Target, a DUF3237 domain-containing protein from Oscillospiraceae: MTELIVTINVTTYDAYMFDSENSRVVMIPFSGVAEGNYFAGKTIADGIDTQITAGGSFTLSARYMLEGTDRSGEKCRLFIENNGTSLDNCVPKIYTDSKELAFLESARLTADVECVANGVVVRIYMHS

Starting design, a 68-residue minibinder: DLEFVKEVDSLEGLRLIAGDLDEDGDVYYEYFDLEGEEEDDDNVLRLVKIERDEDGDLIYYFYRPRRR

Here is the predicted structure of the unmutated complex.
């Protein structure tokens, strides 16, 4: 059973990078607005998507914190770390101070990341 | 299948969206062309190749999926 937990509309605006003989590092600051049945909110500071090409591999890691409301209407925060080897192969982890959403900390999650004109749309699914 | 769009010596006017791997395992980056005159979807370009010219300056090569 697959259930959509949250959709995050991500806006990118800058990039910071270097490219060397041994590695390329790209840091992409972003902001996000989350919507869904379980949580709605927005990033409280810029998230960072760090993409590294080195040693014949490509990895990405995005870390961000959102503040919003859970299903009970209580204010809470989510911290999300999304790690992958491509936009099609990402595994998110979620941490939260919401009692209602605490089950997400041990949930089996996947992320779908779609490029759009202003950034990406991230859809996080729980599998049971 | 990709078509060449332009080469530039600066990323000014281009907003990075994200990097990804293609089917061959090669890294590319999707950018939005802020100076583009097309509809939004047609202003998304792929940075596929970066080369250094003989003066040491970087040249960026942008492509787009072929139109249907």

The site lay across the target's strands and adjoining loops. Binder strand 2 made backbone hydrogen bonds from L16 to target T12 and from G19 to target Q51. Side chains on binder strands 2 and 3 covered a largely nonpolar target surface including V26, I28, F58, L87, C115 and A117. All structures and outcomes here were computed, and none was confirmed by experiment.

Introducing E7P+G13N+L16F+L21P into the starting binder sharply lowered its predicted affinity. Binder L16 had rested on target A15 and I28, and binder L21 on target F58; the other two positions made no steady contact. The variant could not be placed reliably. Proline lacks the amide hydrogen used in strand pairing, so the new prolines may have disrupted the sheet, though no substitution was isolated.

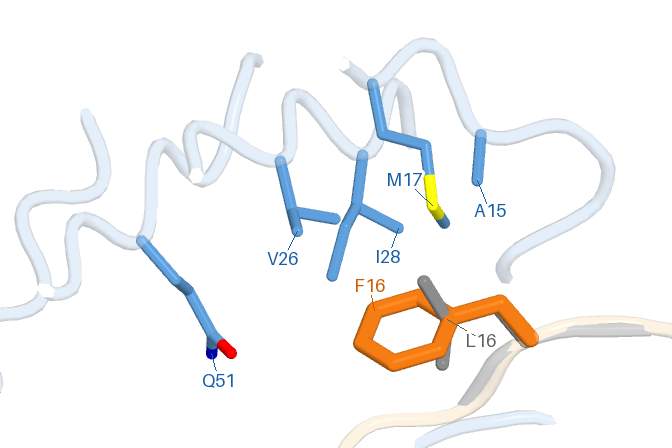
L16F, laid onto the earlier pose near target A15, V26 and I28, with the old side chain gray, the new one orange and target residues blue. Each close-up shows one of several predicted models, with close polar atoms joined by dashes; the discussion ignores those that don't recur across predictions.

In predicted binding, the L21M variant was about unchanged, and the starting design was kept. Methionine lay against target F58 as leucine had, suggesting that either flexible, nonpolar side chain could cover that ring.

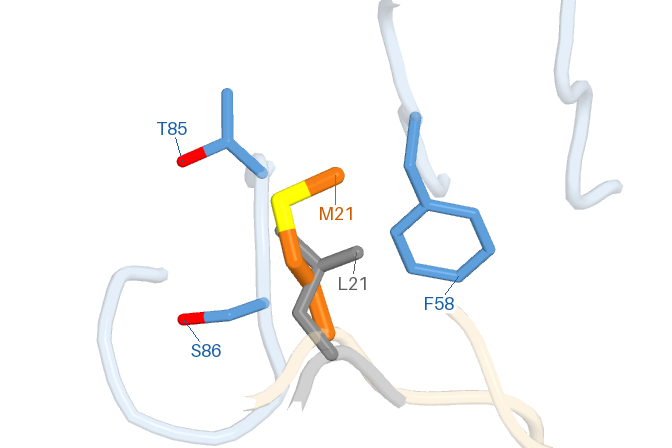
L21M beside target F58, T85 and S86.

R15K+L21A+V27Y+E30Q was predicted to strongly disfavor complex formation. Binder R15 had touched target T12 and Y13 and hydrogen-bonded to the A117 backbone, while binder E30 met target C115. Binder L21 and V27 had shared target F58. Shrinking one and enlarging the other may have spoiled that fit, but no dependable complex emerged to show it.

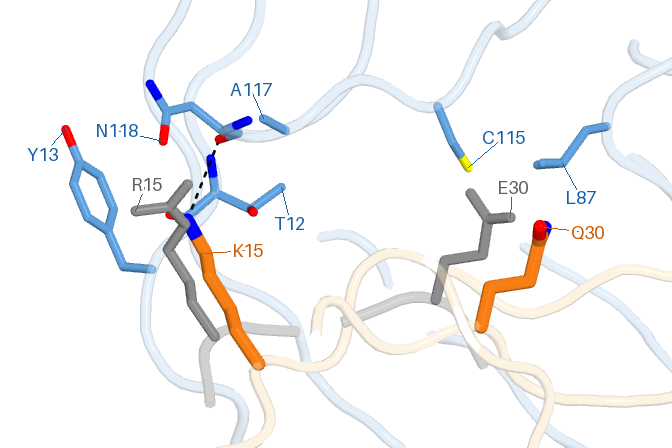
R15K and E30Q with target T12, Y13, C115 and A117.

Under L11A+G19A+L21A+E30Y, the computed affinity moved downward. Binder A19 packed against target Q51 and F58 but lacked glycine's backbone hydrogen bond to Q51, a plausible cost. Binder A21 still reached target F58, and binder Y30 met target C115. The binder lost contacts with target M17 and V26 and gained others along target V116 to N118, leaving the cause unresolved.

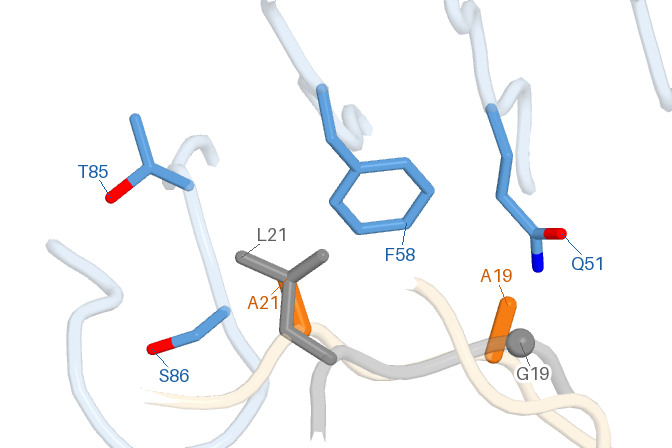
G19A and L21A near target Q51 and F58.

Introducing L11F+L16A+L21K+Y31M greatly lowered the modelled affinity, and no convincing arrangement remained. Binder L11 and Y31 had only grazed target M17. The likelier costs were on strand 2, where alanine offered less surface to target A15 and I28, and lysine brought a charge to the position facing target F58.

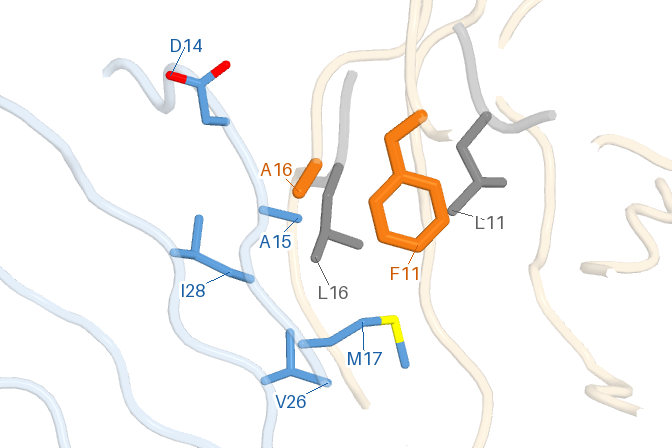
L16A and L11F with target A15, M17 and I28.

Binding-wise, the A18E variant was predicted to be impaired. The methyl group of binder A18 had sat against target L87. With glutamate, the binder's placement became uncertain, perhaps because a longer, charged side chain was costly to bury beside that leucine.

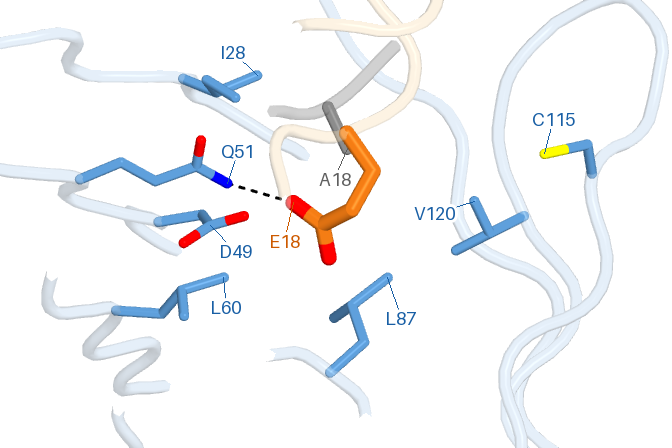
A18E among target I28, Q51, L87 and C115.

L11P+L16I+D20T+F32I was expected to heavily disfavor complex formation. Binder D20 had packed against target L87 and hydrogen-bonded to its backbone, while binder F32 covered target A117. Threonine may have failed to replace that bond, and the branched isoleucines may have fitted poorly at target I28 and A117. Without a trustworthy pose, these effects could not be separated from that of the loop proline.

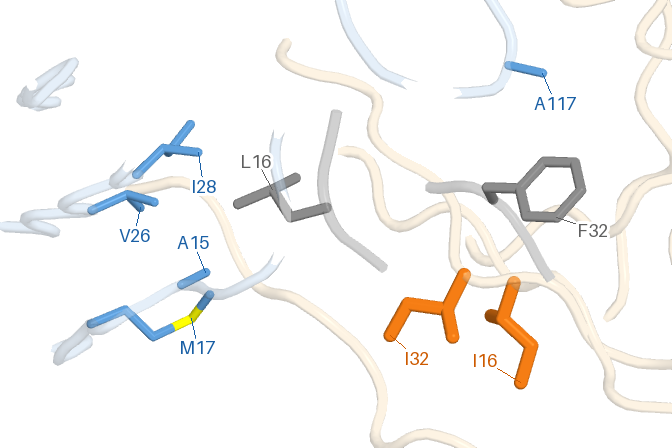
L16I and F32I, laid onto the earlier pose near target A15, I28 and A117.

Under V27I, the predicted affinity fell. Isoleucine kept valine's contact with target F58 and also reached target T53, while binder R15 gained a salt bridge to target D14. The contacts did not explain the decline.

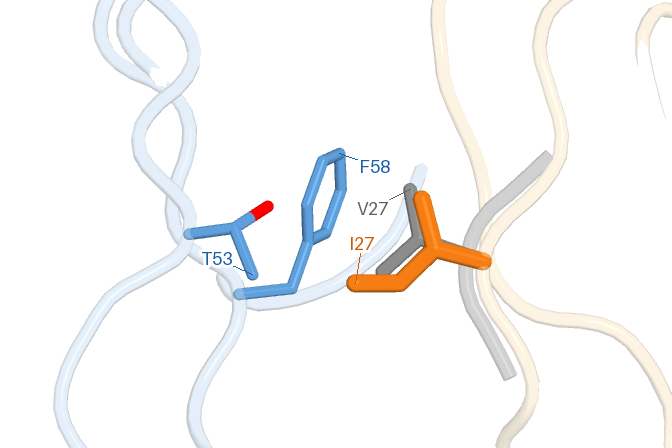
V27I beside target T53 and F58.

Introducing E30Y alone raised the predicted affinity, making this the best design so far. Glutamate had met only target C115, whereas tyrosine also covered target L87; an aromatic ring probably suited this nonpolar patch better than a carboxylate. Binder D41 gained packing against target V116 and a hydrogen bond to the A117 backbone. Binder L16 picked up target V26 but lost target A15 and its backbone bond to T12. The earlier decline in a design containing E30Y therefore seemed to depend on the accompanying substitutions. Y30 was carried forward.

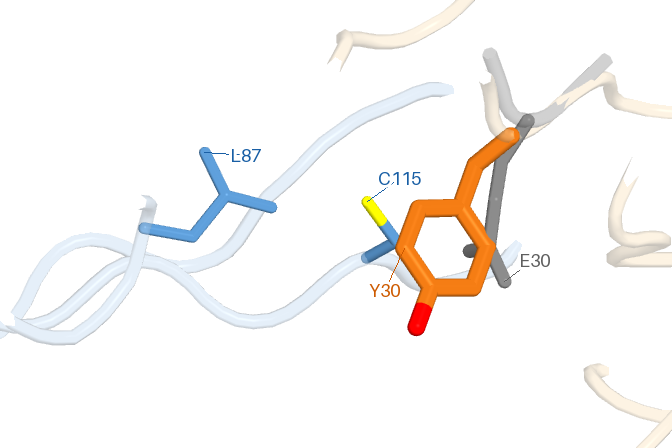
E30Y beside target L87 and C115.

Against the E30Y design, predicted binding of the L21F+Y29H variant was severely impaired, with no reliable bound arrangement. Binder Y29 had lain across target R24 and V26, which the smaller, more polar histidine may have covered poorly. Phenylalanine at binder position 21 could also have crowded target F58.

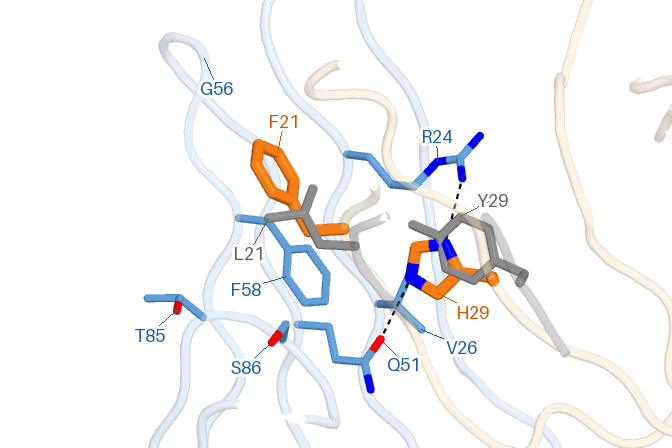
Y29H and L21F with target R24, V26 and F58.

D20L+L21S+F32A+E38M strongly disfavored complex formation in the prediction, and the binder found no definite position. Leucine could not reproduce the side-chain hydrogen bond from binder D20 to target L87. Serine and alanine offered less surface to target F58 and to target A117 and N118, respectively. Any of these losses might have mattered; binder E38 had made no steady contact.

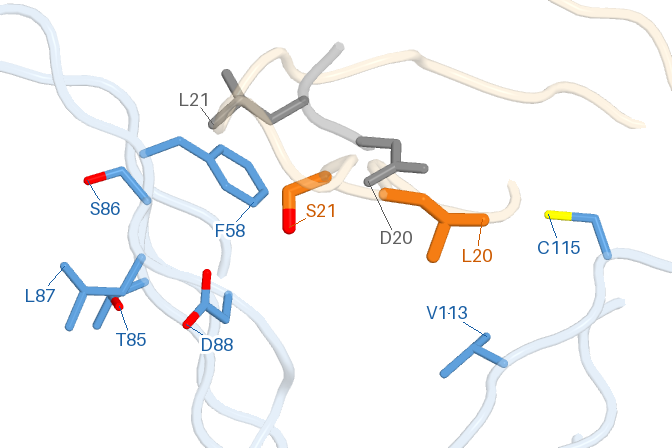
L21S and D20L near target F58, S86 and L87.

Under A18R, the computed affinity dropped steeply and the complex was poorly defined. Arginine, like glutamate before it, replaced a small side chain next to target L87 with a long, charged one. Since both charges fared badly, bulk or charge burial seemed a better explanation than the sign of the charge.

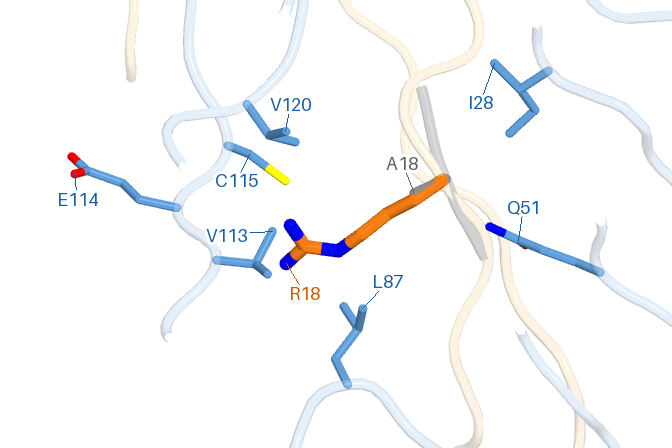
A18R among target Q51, L87, C115 and V120.

Introducing Y30S+V44L kept the predicted affinity about level, and the E30Y design was retained. Binder S30 lost target L87 and only brushed C115, while binder L44 met target V116 as valine had. Binder D41 lost its contacts, but binder R15 gained a hydrogen bond to the target T12 backbone. That bond or the larger leucine may have compensated; in this combination, the ring at position 30 was dispensable.

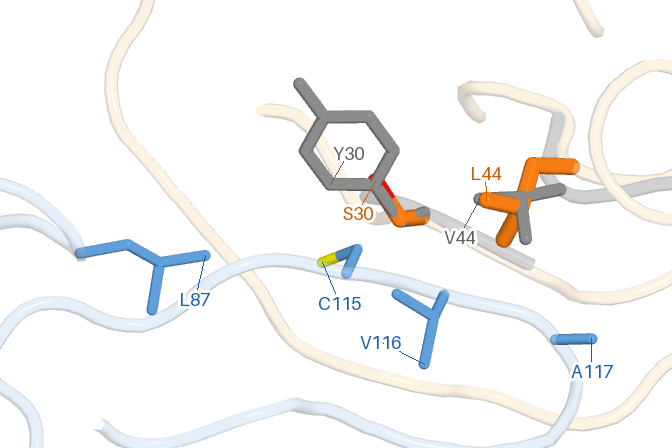
V44L and Y30S with target L87, C115 and V116.

Modelled binding of the A18G+Y29H variant was greatly impaired, and its placement was unresolved. Glycine removed the methyl group facing target L87 and may have loosened binder strand 2. Histidine again replaced the tyrosine facing target R24 and V26. Its presence in two steep declines made it suspect, but it was not tested alone.

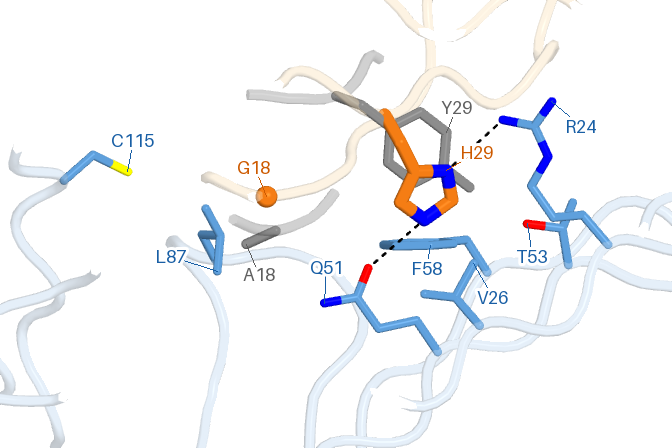
Y29H and A18G with target R24, V26 and L87.

L16Y+A18S+F32L+V48L was predicted to favor complex formation, and all four substitutions joined E30Y in the best design so far. Binder Y16 kept leucine's contacts with target V26 and I28, added A15 and Q51, and hydrogen-bonded to Q51. Binder S18 traded packing against target L87 for its own hydrogen bond to target Q51. The new hydroxyls plausibly suited this amide in an otherwise greasy patch, although neither could be credited separately. Binder L32 kept target A117 but lost N118, and binder L48 made no steady contact. Elsewhere, binder Y29 and Y31 gained hydrogen bonds to target T53 and R24, respectively, while binder L21 left target F58.

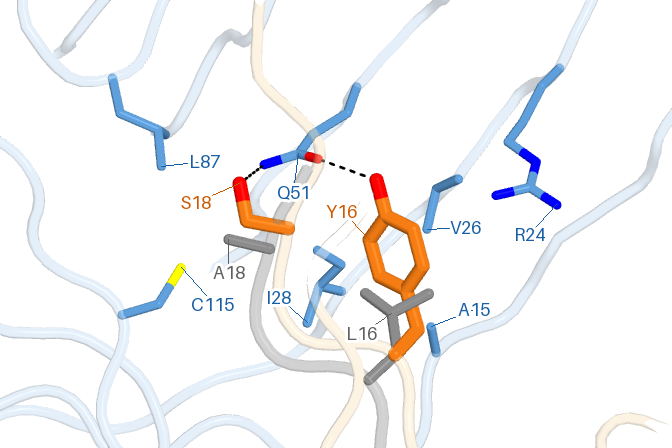
L16Y and A18S among target V26, I28, Q51 and L87.

Under Y16R+L32M, the expected affinity moved far downward, leaving no credible pose. Arginine could donate hydrogen bonds, but it was probably a poor replacement for the tyrosine ring against target A15, V26 and I28, especially with positively charged target R24 nearby. A cost from methionine at the position facing target A117 could not be excluded.

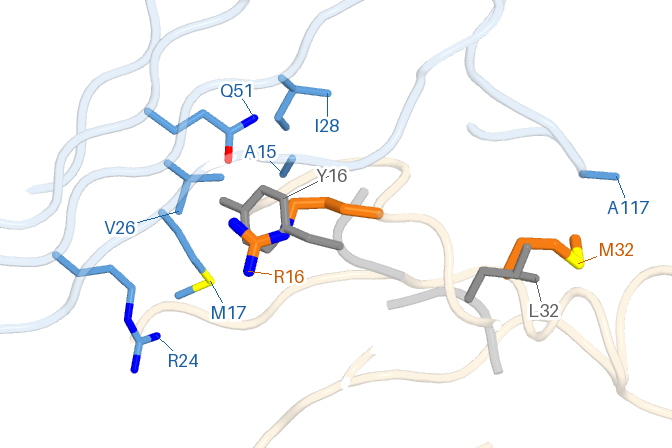
Y16R and L32M with target R24, V26, I28, Q51 and A117.

Introducing L14F+Y29F raised the predicted affinity, and both substitutions were kept. Binder F29 stayed against target R24 and packed against target T53 in place of tyrosine's hydrogen bond, suggesting that the hydroxyl was unnecessary. Binder position 14 made no steady contact before or after, though an indirect effect was possible. Binder Y16 gained target M17 and binder V27 gained target S57, while binder I17 lost target G119.

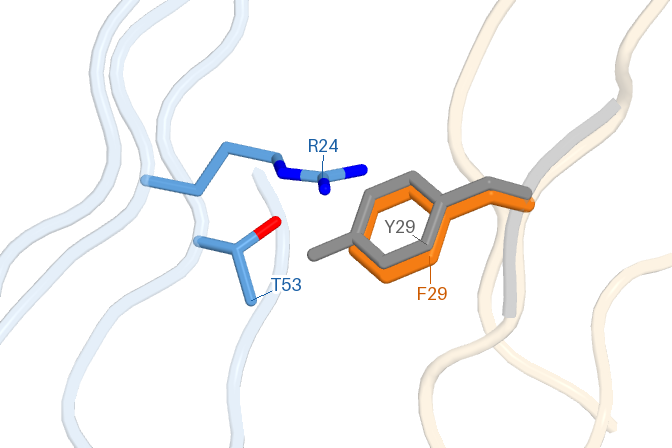
Y29F beside target R24 and T53.

The best design overall carried L14F+L16Y+A18S+Y29F+E30Y+F32L+V48L. It had a confidently modelled interface and was predicted to bind far better than the start.

Final sequence: DLEFVKEVDSLEGFRYISGDLDEDGDVYFYYLDLEGEEEDDDNVLRLLKIERDEDGDLIYYFYRPRRR

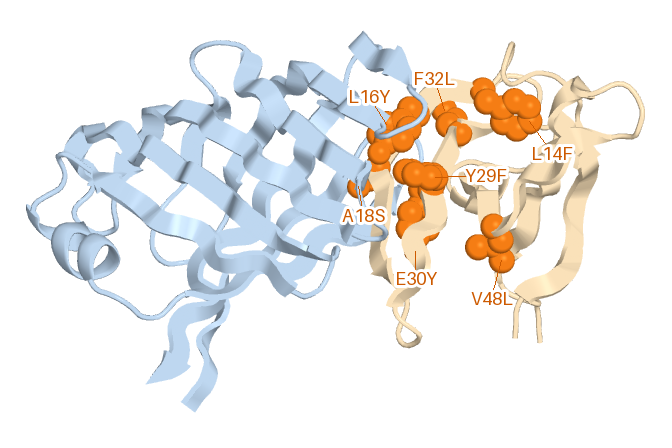
The whole final complex, with the target pale blue, the binder pale orange and side chains that differ from the start as orange spheres.

The predictions favored an interface carried by binder strands 2 and 3. On strand 2, they favored tyrosine at 16, spanning target A15, M17, V26 and I28, and a small, uncharged side chain at 18. Binder Y16, S18 and the G19 backbone all hydrogen-bonded to target Q51. Flanking them, binder R15 paired with target D14, and binder D20 bonded to the target L87 backbone. Binder position 21 accepted leucine or methionine.

On strand 3, the predictions favored valine over isoleucine at 27 against target F58, and phenylalanine or tyrosine at 29 against target R24 and T53. Tyrosine was preferred to glutamate at 30, over target L87 and C115, although serine was tolerated alongside V44L. Binder Y31 bonded to target R24, and binder L32, D41 and V44 held target V116 and A117. The clearest thing to avoid was a long, charged side chain at binder position 18. Combined substitutions also argued, less directly, against strand prolines, alanine or arginine at 16, histidine at 29, and replacing G19 or D20.